# A nanobody against the loops of a bacterial cupredoxin

Let's begin with a phenylalanine. It sits in a loop of our target, a bacterial copper-binding protein of the cupredoxin family, and offers its aromatic ring to an approaching binder. Nearby loops add an isoleucine, a leucine, prolines, a histidine, aspartates and a lysine.

Here is the target: MAHEMTSEVKIDNFSFSPATLQIKAGTKVTWTNADDIPHTVVSDDKIFKSKALDTDEKFSFTFDKPGTYPYFCSLHPKMTAKVVVQ

And here is our starting nanobody: QVQLQESGGGLVQPGGSLRLSCAASGSISNVAAVGWYRQAPGKQREPVAISFSTGYLYYAEPVKGRFTISRDNAQNKVYLQMNSLKPEDTAVYYCWLADEYTKEQSWGQGTQVTVSS

Computed backbone of the complex, before any changes:
């Protein structure tokens, strides 16, 4: 039963859901593209960068340091979100 | 509300070429993405070629190297050049866009492309 903390973000309809994800340090976050066109997950601060994710593809990153991590889709830069790590 | 109207579909032999055109009733400068989907009989509608506001171009794997999307923002038109056509490309082709701000999607009525000898 002991295993790593995880949380999920869904990519659909040009949006990240949730747009603000609140997690504890040490959480592995997985993005899944549920849209039928590609999207990316790219850190504003260059801490993480996915390849283009086709439908159903996933990208994961583990957040070890408290802080606020804004990110966007580089294919649609107005498609933005953030992870808040405590 | 942007209206989309396709043209250029038809019957063509394998190995042939067609050029689809899509006329938009308003500006396409404010779109997140614009492009083409297709739906073959008995199959789900699928993306074919998408032009993103950033200049990124997406092509579905089966059409890479054969299809080319382009657009003319001044005339509010989107094109799909289809070369080396195969029977598997037979489908209704739909022009599609997503609004950058509202994320609302608009669809054309579709144009039939039939590739058959």
């Amino acid at each position: 039963m002991a295993h790593e903390m995880t949380s999920e973000v869904k990519i659909d309809n040009f949006s990240f859901s949730p747009a603000t994800l609140q997690i504890k340090a040490g959480t592995k976050v997985t993005w899944t593209n549920a849209d039928d066109i590609p999207h990316t997950v790219v850190s504003d601060d260059k801490i993480f960068k996915s390849k283009a994710l086709d439908t159903d593809e996933k990208f994961s990153f583990t957040f070890d340091k408290p802080g606020t991590y804004p990110y966007f889709c580089s294919l649609h830069p107005k498609m933005t979100a953030k992870v808040v790590v405590q | 509300q942007v209206q989309l109207q396709e043209s250029g579909g038809g019957l063509v032999q394998p190995g042939g070429s067609l050029r689809l055109s899509c006329a938009a009733s308003g500006s396409i400068s404010n779109v997140a993405a614009v492009g083409w989907y297709r739906q073959a009989p008995g199959k789900q509608r699928e993306p074919v070629a998408i032009s993103f506001s950033t200049g990124y171009l997406y092509y579905a794997e089966p059409v890479k190297g054969r299809f080319t999307i382009s657009r003319d923002n001044a005339q509010n038109k989107v094109y799909l050049q289809m070369n080396s056509l195969k029977p598997e490309d037979t489908a209704v082709y739909y022009c599609w866009l997503a609004d950058e701000y509202t994320k609302e999607q608009s669809w054309g009525q579709g144009t039939q492309v039939t590739v058959s000898s």

Every structure and outcome we will see is computed, and none is measured. Numbering runs sequentially along each chain, without an antibody scheme.

At the start, the binder's CDR2 lies over target Ile37, Pro38 and Leu75. CDR1 and CDR3 gather around that phenylalanine, Phe14, and framework Tyr37 hydrogen-bonds to target Asp36. In each round, a script makes substitutions in the best binder so far, the template, and we compare the variant with it.

## CDR2 and the edge of CDR3

Round 1 brings F52I and K103L. Binder Phe52 rests against target Ile37, Pro38, Leu75 and His76, while Lys103 touches target Phe14 and hydrogen-bonds to its backbone. The variant ranks worse, and the prediction cannot place it reliably. Isoleucine may be too short to span that patch, and leucine's side chain cannot hydrogen-bond.

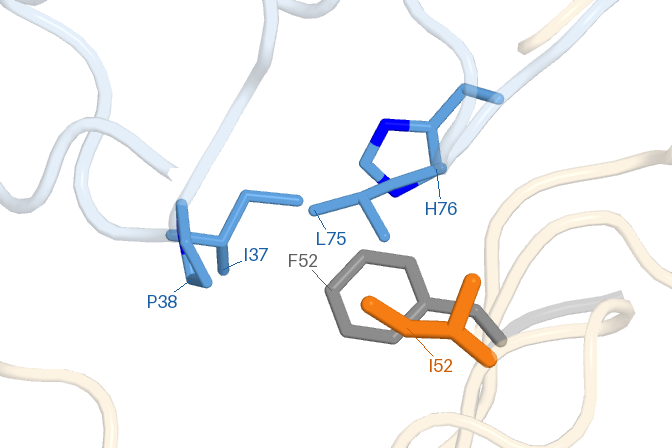
F52I beside target Ile37, Pro38, Leu75 and His76, with the old side chain gray, the new one orange and target residues blue. These views use one predicted model apiece and draw its polar contacts as dashes; some don't hold up in repeat predictions, and the text doesn't count them.

Round 2 tries Y56I, E100L and K103T, at residues that meet target Leu75, Lys78 and Phe14 respectively. This also ranks worse, with no dependable binding geometry. Removing an acid beside a lysine could hurt, but so could either accompanying change.

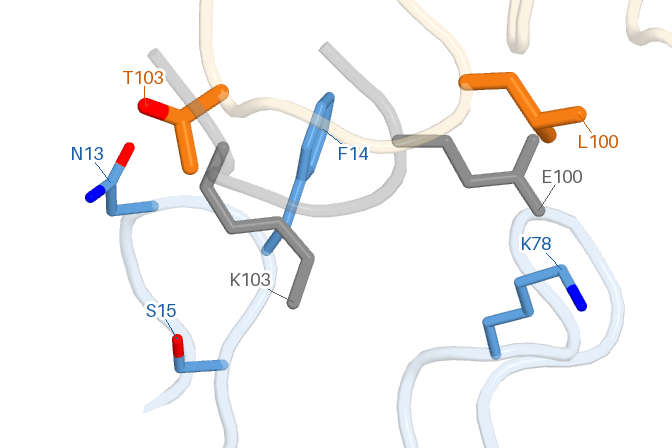
K103T and E100L with target Asn13, Phe14, Ser15 and Lys78.

In round 3 we have A32L, F52Y and K103Y. Ala32 and Lys103 both touch target Phe14, and Phe52 covers the Ile37 and Leu75 patch. The result ranks worse, its placement uncertain. All three side chains gain bulk, so crowding somewhere is plausible.

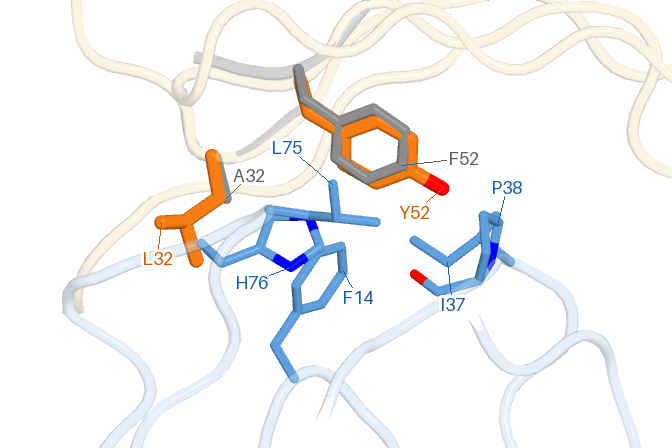
F52Y and A32L laid onto the template's pose, near target Phe14, Ile37, Pro38, Leu75 and His76.

Round 4 pairs Y58H, at a ring lying on target Pro38, with E100D, next to target Lys78. The pair ranks worse and finds no convincing pose. Aspartate keeps the charge but is one carbon shorter, which may matter at this distance.

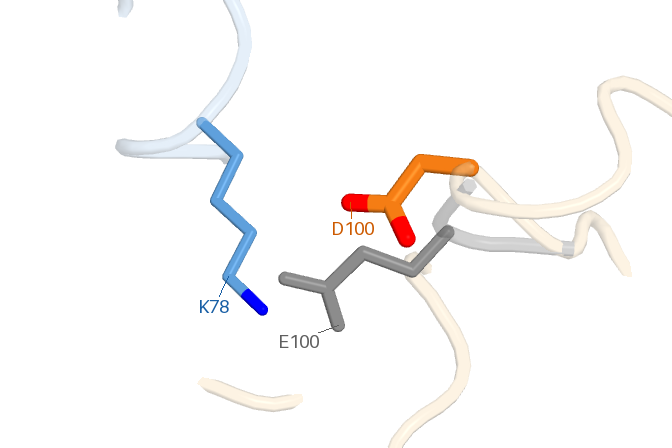
E100D laid onto the template's pose, beside target Lys78.

## Around the target's aspartates

Round 5 takes Y58H again, now with Q105R. Tyr58 lies on target Pro38, and Gln105, in CDR3, only grazes target Asn13. This variant ranks better and becomes the template. His58 keeps the proline contact, while Arg105 forms salt bridges with target Asp35 and Asp36. A long, positive side chain reaching an acidic loop is the likely explanation, although the two substitutions are not separated.

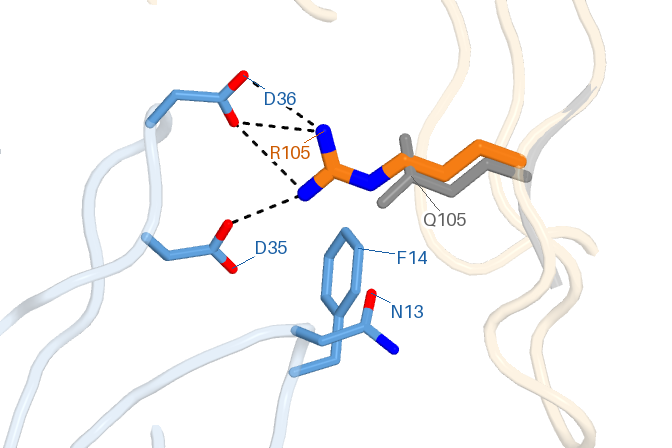
Q105R with target Asn13, Phe14, Asp35 and Asp36.

Round 6 combines H58M, W96I and R105K, changing the residues on target Pro38, Phe14 and the aspartate pair, in that order. It ranks far worse, and no trustworthy complex emerges. Lysine keeps the positive charge but lacks arginine's broad hydrogen-bonding head, which may contribute alongside the two reshaped contacts.

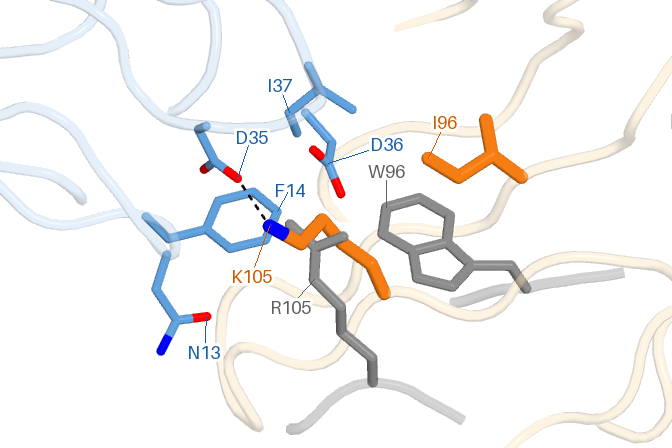
R105K and W96I with target Asn13, Phe14, Asp35, Asp36 and Ile37.

## CDR1 and the middle of the site

For round 7, A32M lengthens the alanine beside target Phe14, and H58K replaces the ring on target Pro38. The design ranks worse. Yet Met32 adds target His76, Lys58 makes a salt bridge with target Asp54, and Lys103 gains hydrogen bonds to target Phe14 and Ser15. Binder Thr54 loses its bond to the target's Leu75 backbone, hinting at a shifted fit, but the contacts do not clearly explain the result.

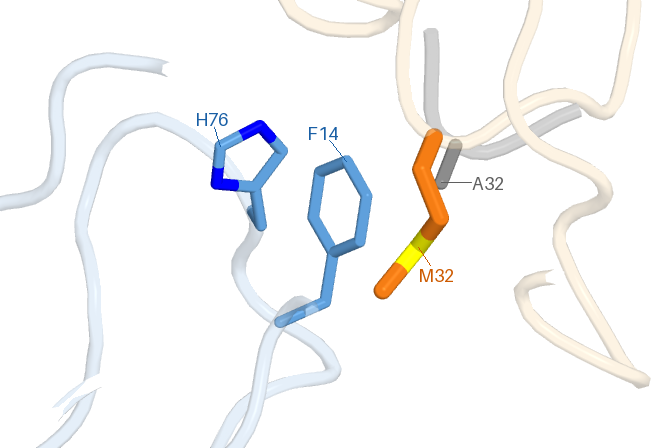
A32M beside target Phe14 and His76.

Round 8 introduces A33S and F52Y, each adding a hydroxyl. Ala33 touches target Phe14, and Phe52 sits amid target Ile37, Pro38, Leu75 and His76. The variant ranks worse and cannot be positioned with confidence. Burying a hydroxyl without a partner is costly, which could apply at either position.

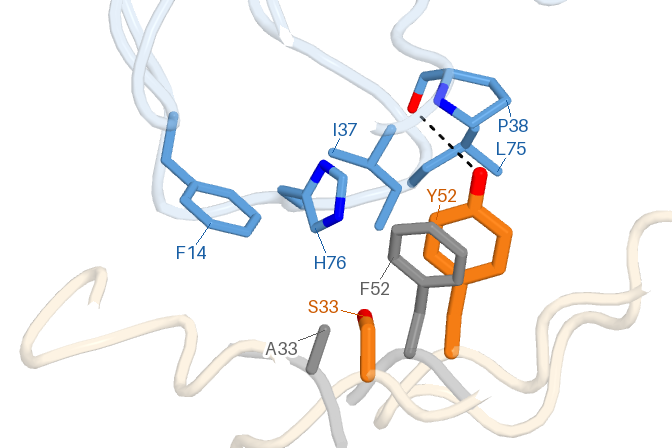
F52Y and A33S with target Phe14, Ile37, Pro38, Leu75 and His76.

In round 9 come S53I, where serine just brushes target Leu75, and W96I, where tryptophan leans on target Phe14. They rank worse, leaving the pose unresolved. Isoleucine branches close to the backbone and may fit awkwardly at 96, though it never appears there alone.

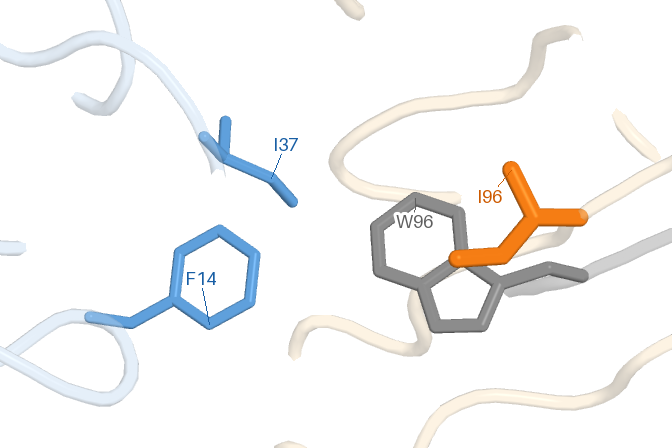
W96I near target Phe14 and Ile37.

Round 10 tests F52M on the Ile37 and Leu75 patch, together with E100W, where the template's glutamate forms a salt bridge with target Lys78. The ranking is about level, and we keep the template. Met52 holds target Pro38 and His76 but lets go of Ile37 and Leu75. Trp100 lies against Lys78 without the salt bridge. Perhaps its broad ring compensates for what is lost.

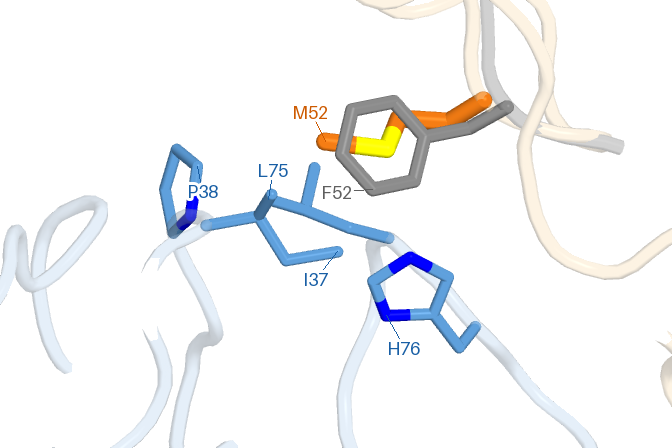
F52M with target Ile37, Pro38, Leu75 and His76.

## Beside Ile37 and Phe14

Round 11 makes A33G, I50V and Y101W. Ala33 meets target Phe14, Ile50 meets target Ile37, and Tyr101 hydrogen-bonds to target Lys78. This combination ranks worse, with no reliable placement. The first two substitutions each remove a carbon and may leave gaps, while the third removes a hydroxyl.

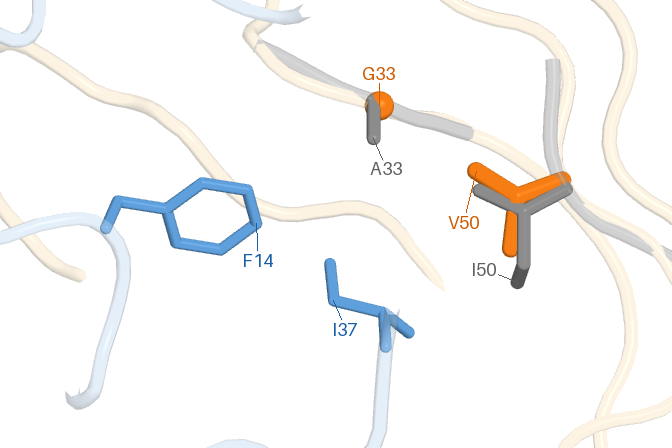
I50V and A33G laid onto the template's pose, near target Phe14 and Ile37.

Round 12 repeats I50V at target Ile37 and adds K103F, where the lysine lies along target Phe14. Again the variant ranks worse and its pose is doubtful. A ring beside a ring sounds reasonable, but any benefit could be masked by the shorter residue at 50.

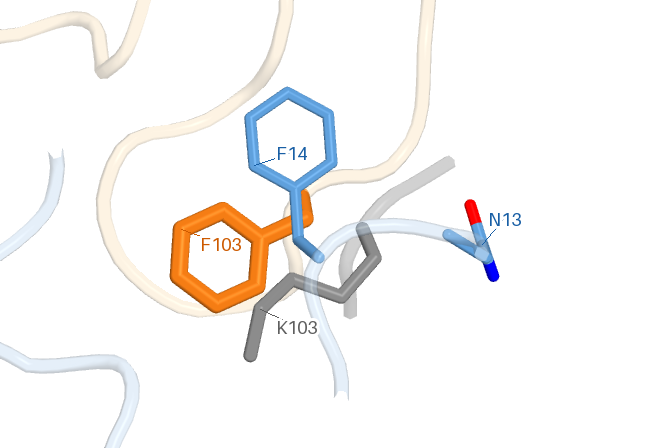
K103F beside target Asn13 and Phe14.

Round 13 changes the same two contacts, with target Ile37 and Phe14, through I50S and K103Q. The outcome is a worse rank and an unsettled complex. Each variant that shrinks Ile50 has fallen behind, suggesting its hydrophobic bulk is useful, although other substitutions always come with it.

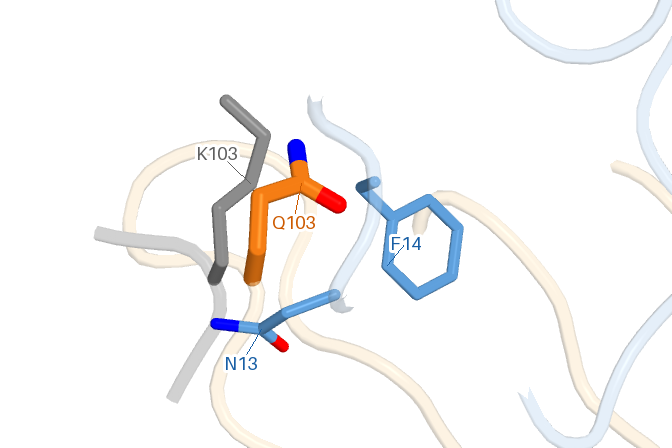
K103Q beside target Asn13 and Phe14.

Round 14 applies A32F next to target Phe14, and H58Y, restoring the original ring on target Pro38. It ranks worse. Phe32 reaches target His76, and Tyr58 adds target Ala52 and a hydrogen bond to target Asp54. Meanwhile, binder Ile50 slides from target Ile37 to Pro38, and binder Tyr37 trades the side chain of target Asp36 for its backbone. Bulk at 32 may displace the binder, which would fit the leucine and methionine variants too.

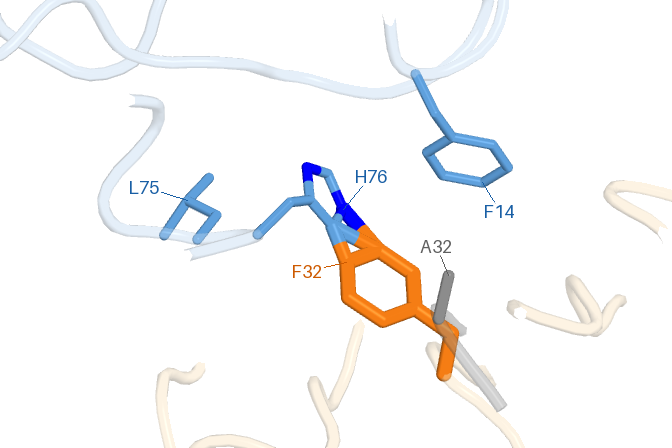
A32F with target Phe14, Leu75 and His76.

## CDR3 and the His76 loop

Round 15 brings T54V, W96L and K103Y. Binder Thr54 touches target Leu75 and Pro77 and hydrogen-bonds to the Leu75 backbone, while Trp96 and Lys103 both contact target Phe14. The variant ranks better, giving us a new template.

Val54 gives up the hydrogen bond but keeps both nonpolar neighbours, which suit its methyl groups. Leu96 moves to target Ile37, Tyr103 lies on Phe14, and the backbone of binder Ala32 bonds to target His76. Trading a large ring at 96 for one at 103 may let the surfaces settle together. K103Y also appeared in round 3, so its company evidently matters.

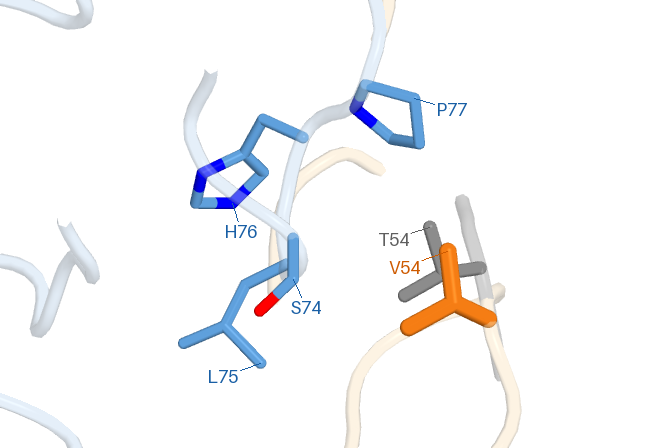
T54V with target Ser74, Leu75, His76 and Pro77.

In round 16, L96M changes the leucine on target Ile37, and A98V enlarges the alanine against target Phe14. The pair ranks better and is carried forward. Met96 only skims Ile37, and Val98 stays on Phe14, plausibly filling the space more snugly. Binder Ile50 regains Ile37, Tyr56 reaches target Ala52, and Tyr101 settles on target Lys78, while Ala32 and Ala33 lose contacts. The gain may come from this wider adjustment.

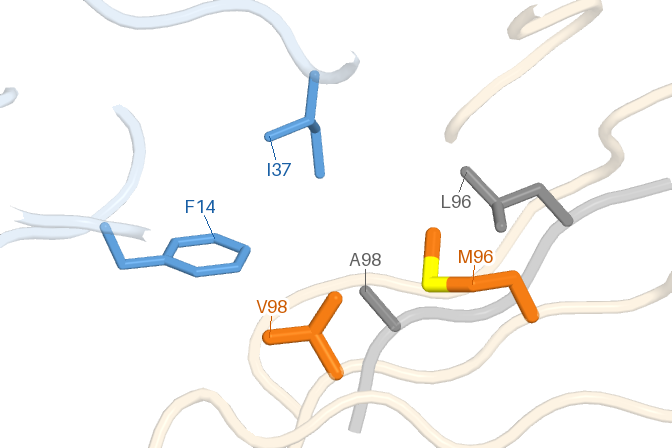
A98V and L96M with target Phe14 and Ile37.

Round 17 consists of V54T, E100D and Y103K. Binder Val54 touches target Leu75 and Pro77, and Glu100 forms a salt bridge with target Lys78. In this template, Tyr103 nestles among target Phe14, His76, Lys78 and Met79, hydrogen-bonding to the backbones of His76 and Lys78.

The variant ranks far worse. Thr54 retains only Pro77, Asp100 has no lasting contact, and Lys103 keeps only Phe14. Much of the hold on the His76 loop disappears. Losing a ring that both fills space and anchors its hydroxyl probably matters, though all three changes may share the cost.

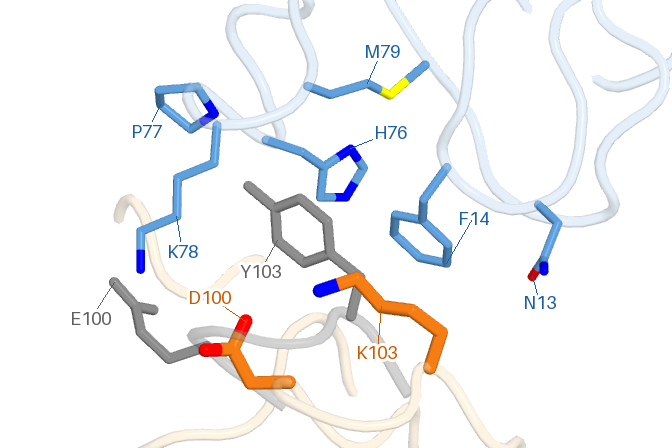
Y103K and E100D with target Asn13, Phe14, His76, Pro77, Lys78 and Met79.

Round 18 restores two starting residues with V98A and R105Q. Val98 and Arg105 both touch target Phe14, and the arginine also pairs with target Asp35 and Asp36. This ranks worse. Ala98 falls out of steady contact, and Gln105 keeps Phe14 but cannot form salt bridges. Both losses are plausible causes, in line with rounds 5 and 16.

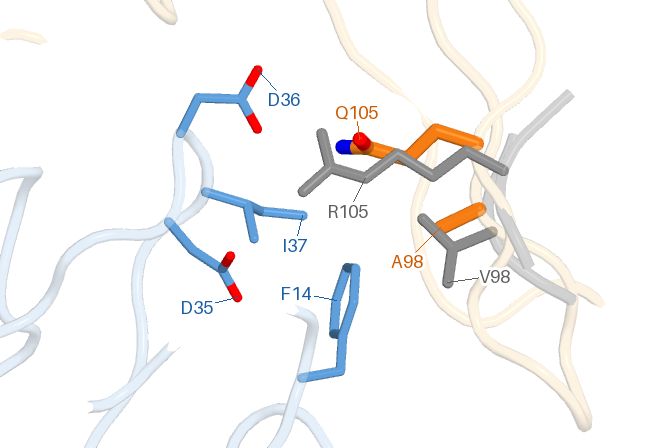
R105Q and V98A with target Phe14, Asp35, Asp36 and Ile37.

## CDR1 and the CDR2 rim

Round 19 makes N30G, V34M and Y56F. Binder Asn30 and Val34 have no persistent target contact, and Tyr56 lies against target Ala52 and Leu75. The variant ranks better and takes over as the template. Phe56 keeps the same neighbours, Gly30 and Met34 stay clear of the target, and Arg105 loses its bridge to target Asp35. The contacts offer no clear explanation. Dropping a hydroxyl beside nonpolar residues could help, as could a change in how CDR1 folds.

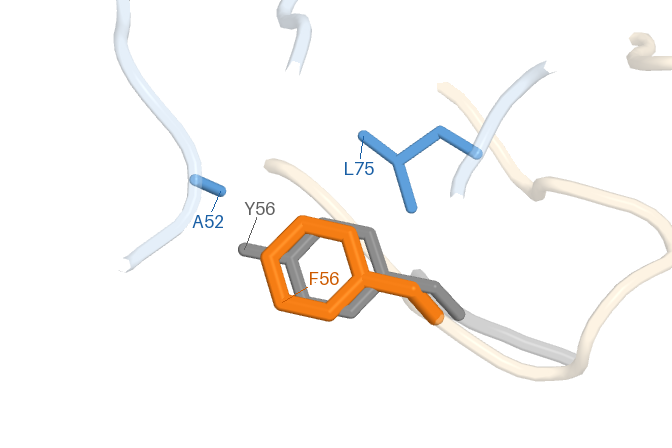
Y56F beside target Ala52 and Leu75.

## What this target wants

The round 19 design is the best overall. It ranks far better than the start, with a confidently predicted interface, and carries N30G, V34M, T54V, Y56F, Y58H, W96M, A98V, K103Y and Q105R.

Its sequence is: QVQLQESGGGLVQPGGSLRLSCAASGSISGVAAMGWYRQAPGKQREPVAISFSVGFLHYAEPVKGRFTISRDNAQNKVYLQMNSLKPEDTAVYYCMLVDEYTYERSWGQGTQVTVSS

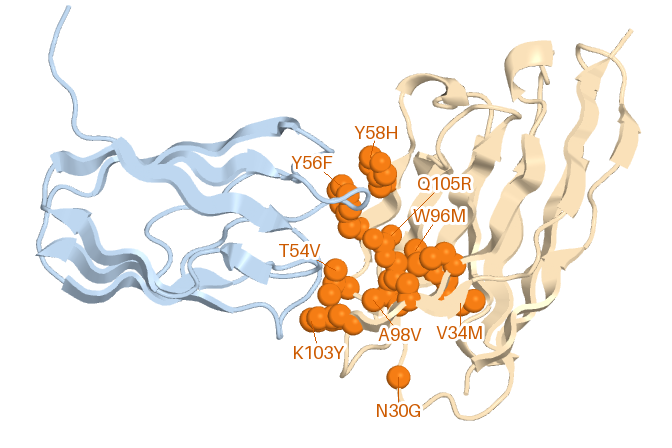
The final complex, with the target pale blue, the binder pale orange and side chains that differ from the start as orange spheres.

The predictions favor a largely nonpolar CDR2. Ile50 meets target Ile37, Phe52 spans the surface from there to His76, Val54 and Phe56 flank target Leu75, and His58 lies on target Pro38. From the framework, Tyr37 bonds to the target's Asp36 backbone.

In CDR3, they favor a compact hydrophobic residue at 98 against target Phe14, and a tyrosine at 103 that packs there while bonding to the backbone of the His76 loop. Complementary charges sit to either side: Arg105 for target Asp36, and Glu100, supported by Tyr101, for target Lys78.

They lean against enlarging Ala32, replacing Ala33 with serine or glycine, shrinking Ile50, putting isoleucine or tyrosine at 52, putting isoleucine at 96, and shortening Glu100 to aspartate. Because substitutions always come in groups, each of these preferences is an inference. Extra contacts alone do not ensure better predicted binding. What the predictions seem to reward is a close nonpolar fit, with polar groups long enough to reach their partners.